The starting design is a 91-residue helical minibinder directed at L-dopachrome isomerase from Protostomia.

Target sequence: MPLFRIETNVPKSKVPDDFLKTTSKLIAKVLSKPESYCAVLIVPEQMMSFGGSTEPTGQASLMSIGQLGVAQNKVISAALFKHIEETLGIPQNRMYITFTDSPTSVVGYQGTTFHEIFG

Starting binder sequence: SAEELAAILEEQSEELLEKALKLAKQSPEWMKIYRHFYNVFMDMKKNGQTDKYKALKDGLKAFLDYLKSGGDPAKKAIVMKKLKKLTHSVI

This is the structural model for those sequences.
Amino acid sequence: MPLFRIETNVPKSKVPDDFLKTTSKLIAKVLSKPESYCAVLIVPEQMMSFGGSTEPTGQASLMSIGQLGVAQNKVISAALFKHIEETLGIPQNRMYITFTDSPTSVVGYQGTTFHEIFG
Amino acid sequence: SAEELAAILEEQSEELLEKALKLAKQSPEWMKIYRHFYNVFMDMKKNGQTDKYKALKDGLKAFLDYLKSGGDPAKKAIVMKKLKKLTHSVI
């Protein structure tokens, strides 16, 4: 159940047409989870700053049920920062990515929770 | 090979699920835990997560041990920990 969100001041015209597709595949790969559970959102053209500058920046989050530990997050972070820089042109020192490891009880799906379905 | 090992573990998991069902039918509580393992197995199978079958088998062995004990609370705790870890890796 990975949920990836990024907000950025990068113009919509500079977001690759396949960004959702390539990002979804990367998220599935780095978490070793089925892409069918991955959700990706990008919100371009936002009023944002980083370090007092409005040069290209982003704010991202990755929520997952498990697979987000100290060692895993280091590897995932490296892959995501590289991907975002290559696709959106955001320097790796001009954004944060937050990681949230969630229990099954706090994620709703199919009108119930993952806890009800899978334990 | 990795494919052969995965096929063996899948078959073993099916056998353990069949054995567990026969015992779990005795209690609604046990059936709920059975249903969670079954749902994880079917989801893993649908999504081709062959690298997770060893963990599923280990969890099912603990579940069967719990069922055979007649519901030992210490064994239940082991089962629930293994199921949680498995679910967190699968979904």

The binder's second helix lies across two target patches, one around Pro34 and Tyr37, the other around Phe118 near the C-terminus. Its fourth helix reaches target Ile65 and Gly66, and its last residue, Ile91, nestles among the target's aromatic rings. All structures here are computed, and their effects on binding are estimates that no experiment has checked.

Each candidate makes substitutions in the incumbent, the best binder so far.

## Candidate 1

Binder His36 hydrogen-bonds to the backbone of target Glu116, Ser89 grazes the target, and Ile91 packs against target Tyr37, Phe114 and Phe118. What does His36Val + Ser89Thr + Ile91Leu do?

Prediction: A large loss, with no reliable bound arrangement. Valine cannot keep histidine's hydrogen bond and leucine branches differently from isoleucine, so either may contribute.

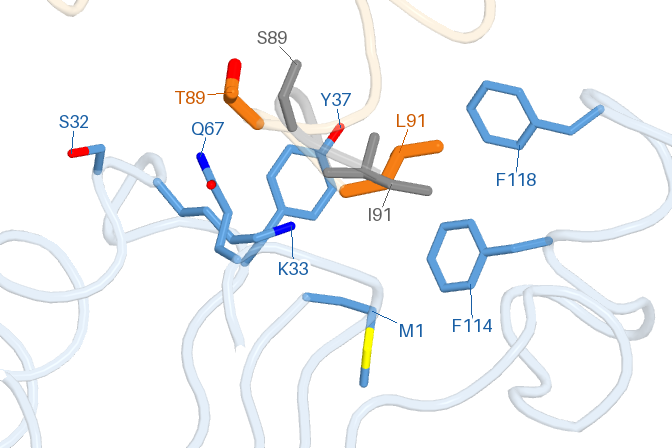
Ile91Leu and Ser89Thr near target Met1, Tyr37, Phe114 and Phe118, with old side chains gray, new ones orange and target residues blue. In every panel, a dashed line is a polar contact in that particular model; the text counts only contacts that most of the models share.

## Candidate 2

Binder Glu18, in the first helix, has no lasting contact with the target. How does the charge reversal Glu18Lys fare?

Prediction: It is beneficial, and this candidate becomes the incumbent. Lys18 makes no stable contact either, so the interface does not explain the gain.

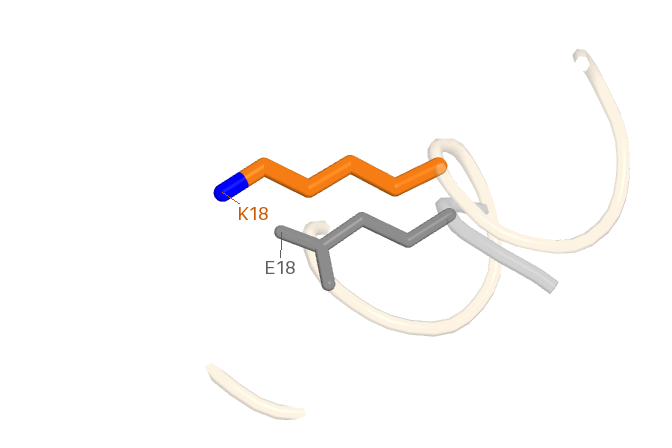
Glu18Lys, with no target residue near enough to show.

## Candidate 3

Along the second helix, binder His36, Asp43 and Asn47 hydrogen-bond to target Glu116, Tyr37 and Ser36, respectively. What follows from His36Arg + Asp43Asn + Asn47His?

Prediction: The combination is strongly deleterious, and the binder cannot be placed with confidence. The new residues are all polar, but their lengths and bonding patterns may not match the same partners.

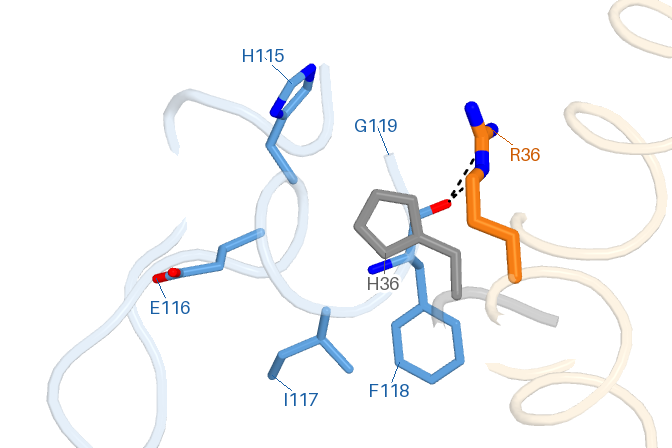
His36Arg beside target Glu116, Ile117, Phe118 and Gly119.

## Candidate 4

Binder Val90, in the fourth helix, only brushes target Pro34 and Tyr37. What comes of adding one carbon through Val90Ile?

Prediction: A loss. Ile90 still makes only glancing contact, while packing against target Phe118 passes from binder Val40 to Thr87. The added bulk may nudge the binder without anchoring it.

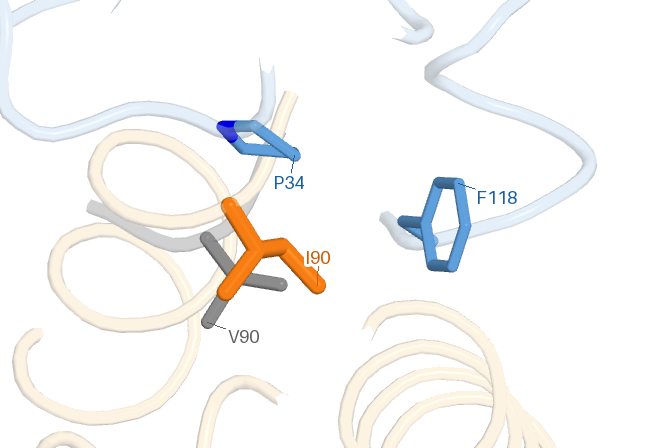
Val90Ile with target Pro34 and Phe118.

## Candidate 5

Binder Asn39 hydrogen-bonds to the backbone of target Ile117, Asp43 bonds to target Tyr37, and His88 rests on target Ile65 and Gly66. How does Asn39Ile + Asp43Gly + His88Ser compare?

Prediction: A large loss, leaving no dependable complex. Isoleucine and glycine cannot form side-chain hydrogen bonds, and glycine may also loosen the helix, though the effects cannot be separated.

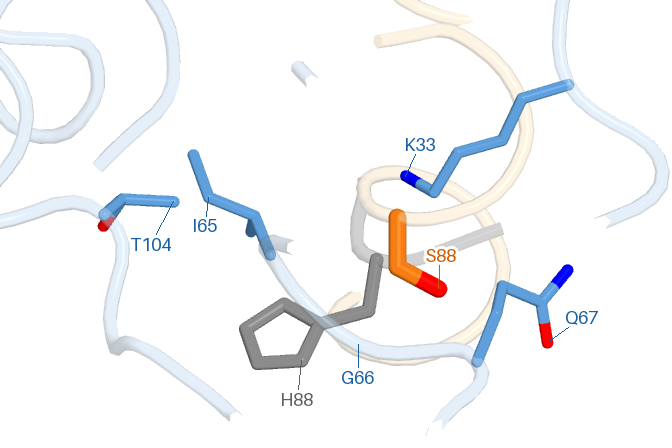
His88Ser near target Lys33, Ile65 and Gly66.

## Candidate 6

Besides its hydrogen bond, binder Asp43 packs against the rings of target Tyr37 and Phe118. What happens with Asp43Phe?

Prediction: It is deleterious. Phe43 touches both rings plus target Met1 and Pro34, but gives up the bond to Tyr37. Binder His36 and Thr87 also lose their original hydrogen bonds, although His36 finds another. Broader packing apparently fails to repay the disturbed polar contacts.

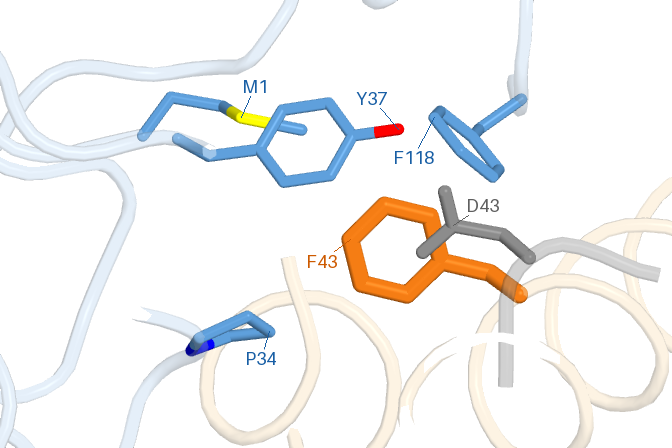
Asp43Phe among target Met1, Pro34, Tyr37 and Phe118.

## Candidate 7

Binder His36 and Thr87 hydrogen-bond to the target backbone at Glu116 and Phe118, while His88 lies against target Ile65 and Gly66. What is the effect of His36Tyr + Thr87Val + His88Gln?

Prediction: A gain, and all three substitutions enter the incumbent. Tyr36 covers target Ile117, Phe118 and Gly119, Val87 meets Phe118, and Gln88 keeps histidine's contacts. Packing around the target's hydrophobic end may outweigh the lost hydrogen bonds, but no single substitution can be credited.

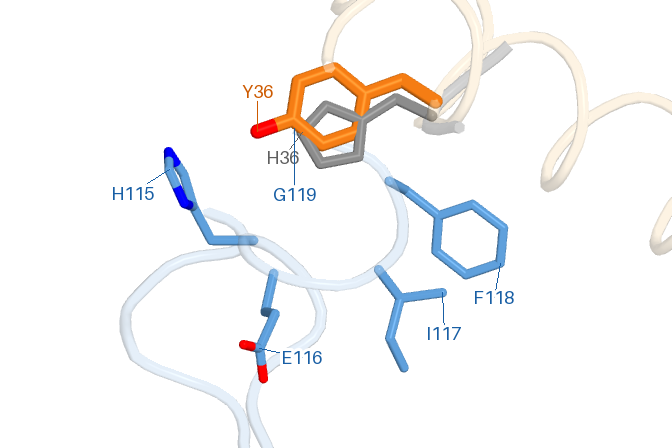
His36Tyr alongside target Ile117, Phe118 and Gly119.

## Candidate 8

Binder Asn47 touches target Pro34 and hydrogen-bonds to target Ser36. What does Asn47His do alone?

Prediction: It is neutral, so the incumbent stands. His47 preserves those contacts and adds packing against target Tyr37, suggesting that either polar side chain can serve here.

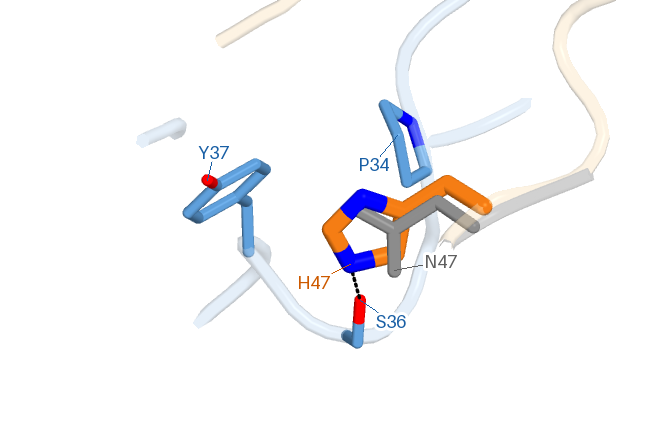
Asn47His with target Pro34, Ser36 and Tyr37.

## Candidate 9

Binder Asn39, Asp43 and Asn47 form hydrogen bonds with target Ile117, Tyr37 and Ser36. How does the more hydrophobic Asn39Leu + Asp43Leu + Asn47Trp perform?

Prediction: A large loss, without a trustworthy docked structure. Despite its aromatic rings, this target surface seems to need polar partners.

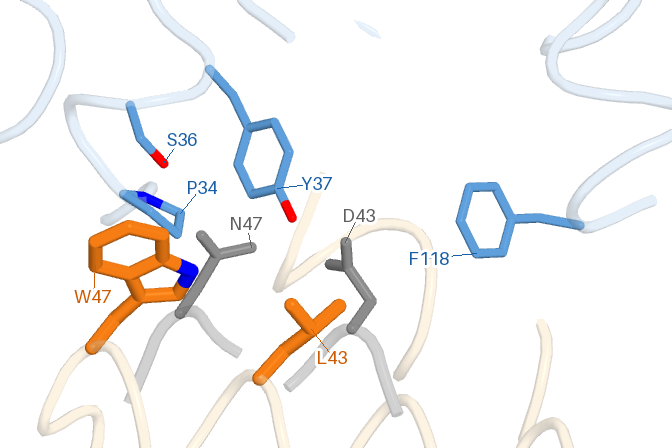
Asn47Trp and Asp43Leu near target Pro34, Ser36, Tyr37 and Phe118.

## Candidate 10

Binder Lys52, in the third helix, hydrogen-bonds to the backbone of target Ser32, while Asn39 and Asn47 engage target Ile117 and Ser36. What about Asn39Val + Asn47Leu + Lys52His?

Prediction: Strongly deleterious, with the binder's position left uncertain. Removing both amides and shortening residue 52 probably costs hydrogen bonds that Asp43 cannot make up for.

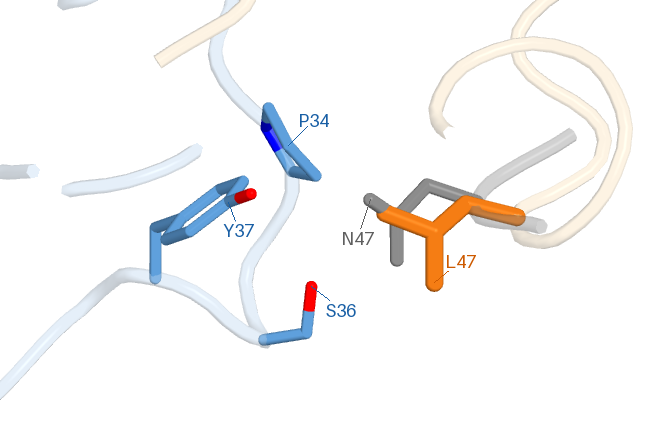
Asn47Leu, overlaid on the incumbent's pose, near target Pro34, Ser36 and Tyr37.

## Candidate 11

Binder Tyr36 covers the target's C-terminus, Lys52 reaches target Ser32, and Ile91 sits among target Tyr37, Phe114 and Phe118. Where does Tyr36Glu + Lys52His + Ile91Ala lead?

Prediction: To a large loss, and no well-defined binding mode. Alanine offers the rings little surface and glutamate puts charge beside hydrophobic residues; both are plausible causes, as is the loss of lysine's reach.

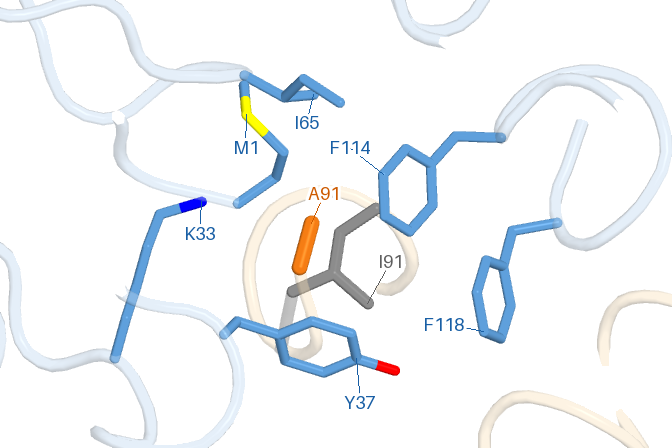
Ile91Ala, superimposed on the incumbent's pose, with target Met1, Tyr37, Phe114 and Phe118.

## Candidate 12

Binder Asn47 contacts target Pro34 and Ser36. In the binder's fourth helix, Lys81 has no regular target partner and Leu83 skims target Phe118. What results from Asn47His + Lys81Ala + Leu83His?

Prediction: The set is beneficial and is carried forward. His47 adds packing against target Tyr37, Ala81 stays clear, and His83 hydrogen-bonds to the backbone of target Phe118. Because Asn47His alone is neutral, that new bond is an attractive explanation, although Leu83His is never tested separately.

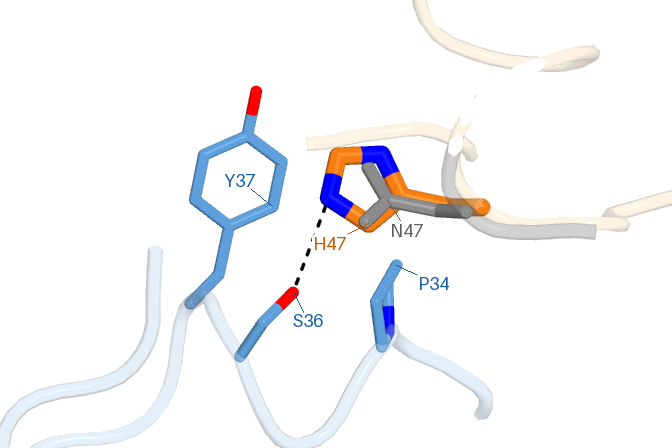
Asn47His next to target Pro34, Ser36 and Tyr37.

## Candidate 13

Binder Val90 still makes only light contact with target Pro34 and Tyr37. How does Val90Ile fare in the new incumbent?

Prediction: Again a loss. The contacts are essentially unchanged and offer no explanation.

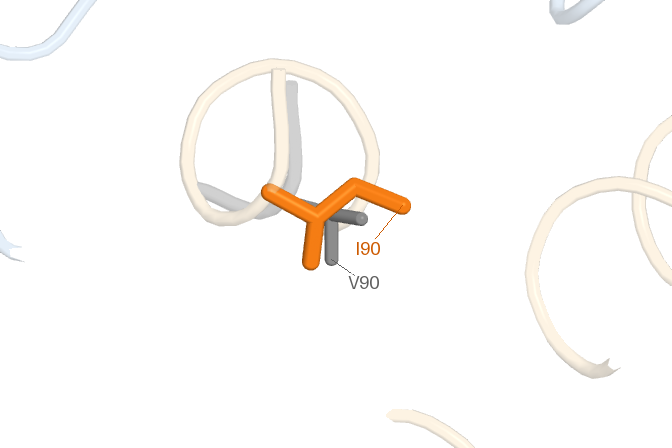
Val90Ile, with no target residue within drawing range.

## Candidate 14

Binder Tyr36 packs against target Ile117 through Gly119, Gln88 meets target Ile65 and Gly66, and Ser89 lies at the rim. What does Tyr36Met + Gln88Tyr + Ser89Thr bring?

Prediction: A loss. Tyr88 extends to target Pro103 and Thr104, hydrogen-bonding to the latter's backbone, and Thr89 remains peripheral. Met36, however, no longer packs against target Ile117, which may cost more than the new contacts supply.

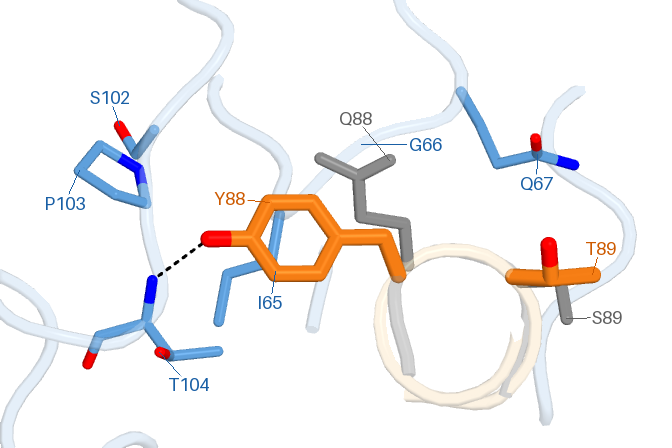
Gln88Tyr and Ser89Thr near target Ile65, Gly66, Pro103 and Thr104.

## Candidate 15

Binder Asp43 hydrogen-bonds to target Tyr37 and leans on target Phe118. What if Asp43Ala trims it to a methyl group?

Prediction: The substitution is deleterious. Ala43 retains only Phe118, and binder Lys52 loses its bond to target Ser32. With both small and large nonpolar replacements predicted to be deleterious, aspartate's hydrogen bond probably matters.

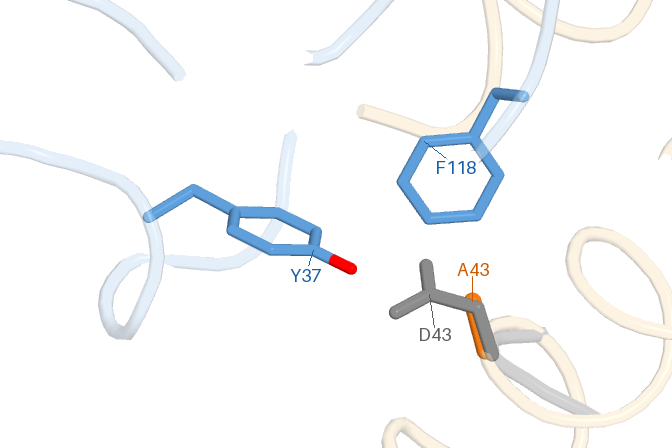
Asp43Ala beside target Tyr37 and Phe118.

## Candidate 16

Binder Leu21, Lys68 and Ala81, in the first, third and fourth helices, make no persistent target contacts. How does Leu21Lys + Lys68Asn + Ala81Arg compare?

Prediction: No appreciable change, and the incumbent is kept. The new side chains also stay off the target, which may be why they are tolerated.

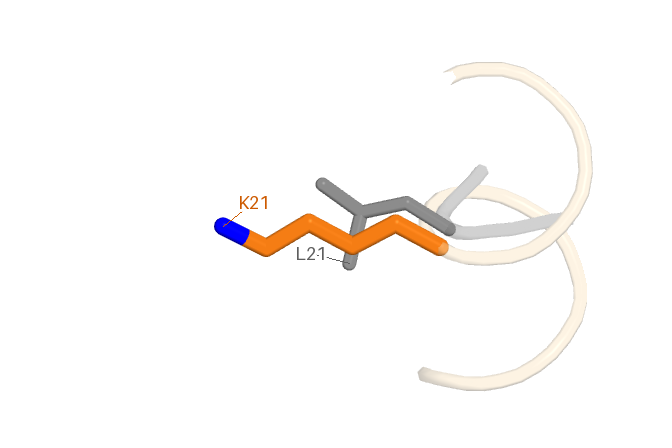
Leu21Lys, with no target residue close enough to appear.

## Candidate 17

Binder Val40, in the second helix, presses against target Phe118. What does Val40Ile do?

Prediction: It is neutral and is not adopted. Ile40 makes the same contact, so either branched hydrophobic residue appears adequate.

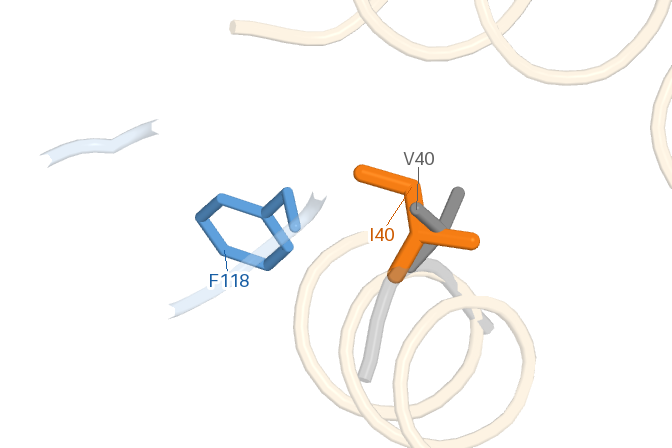
Val40Ile against target Phe118.

## Candidate 18

Binder Tyr36 lies over target Ile117, His47 bonds to target Ser36, and Ile91 meets the aromatic rings while pairing its backbone with that of target Met1. What follows from Tyr36Met + His47Tyr + Ile91Trp?

Prediction: A large loss, and no convincing placement on the target. Tryptophan may be too bulky for isoleucine's site, though the other substitutions could share the blame.

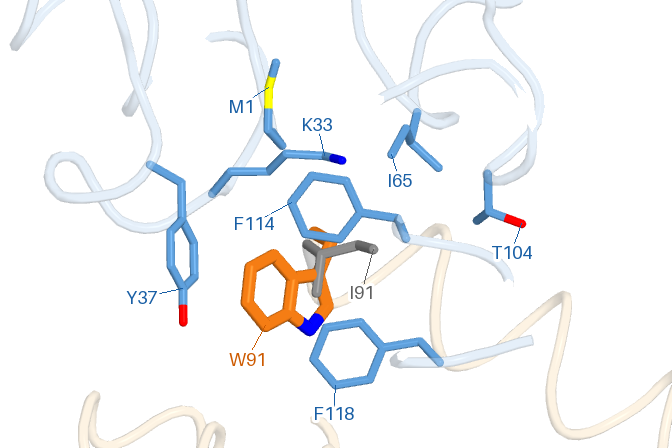
Ile91Trp among target Met1, Tyr37, Ile65, Phe114 and Phe118.

## Candidate 19

Binder Val90 sits just within reach of target Pro34 and Tyr37. What happens when Val90Tyr puts a ring there?

Prediction: It is strongly deleterious. Tyr90 packs against both residues, and binder Ile91 gains target Ile65. Yet binder His47 loses target Pro34 and Ser36, and Tyr36 loses target Ile117, suggesting that the ring displaces the second helix.

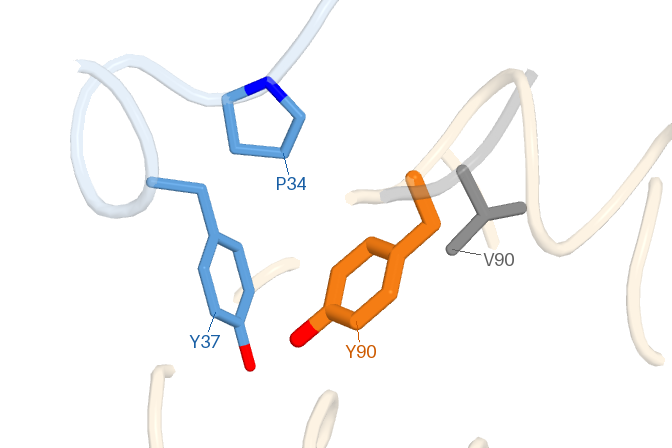
Val90Tyr with target Pro34 and Tyr37.

## The resulting design

Candidate 12 is the best overall, a large predicted gain over the start. It carries Glu18Lys + His36Tyr + Asn47His + Lys81Ala + Leu83His + Thr87Val + His88Gln, and its interface is modeled with confidence.

Final binder sequence: SAEELAAILEEQSEELLKKALKLAKQSPEWMKIYRYFYNVFMDMKKHGQTDKYKALKDGLKAFLDYLKSGGDPAKKAIVMAKHKKLVQSVI

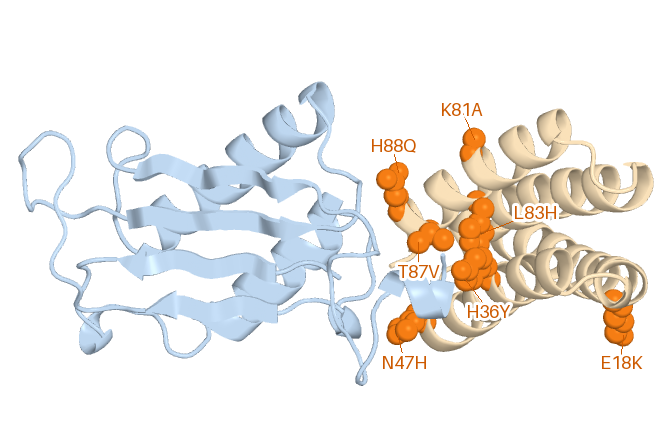
The whole final complex, with the target pale blue, the binder pale orange and side chains that differ from the start as orange spheres.

## What this target wants

The predictions favor hydrophobic packing around target Phe118. Binder Tyr36, Val40 and Val87 supply it, with isoleucine equally acceptable at 40, and Ile91 also reaches target Tyr37 and Phe114. Every candidate replacing Ile91 shows a large predicted loss, though each carries other substitutions too.

They also favor polar side chains beside that packing. The clearest case is binder Asp43, bonded to target Tyr37. Histidine or asparagine at binder position 47 serves target Ser36, while binder Asn39, Lys52 and His83 bond to the target backbone at Ile117, Ser32 and Phe118. Binder Gln88 rests on target Ile65 and Gly66 and bonds through its own backbone to target Lys33. Support for positions 36, 39, 52, 83, 87 and 88 comes only from combined substitutions.

The predictions disfavor stripping the second helix of its hydrogen-bonding side chains and enlarging binder Val90. Extra contact at one position, as with Phe43 or Tyr90, can accompany weaker predicted binding when established contacts give way elsewhere.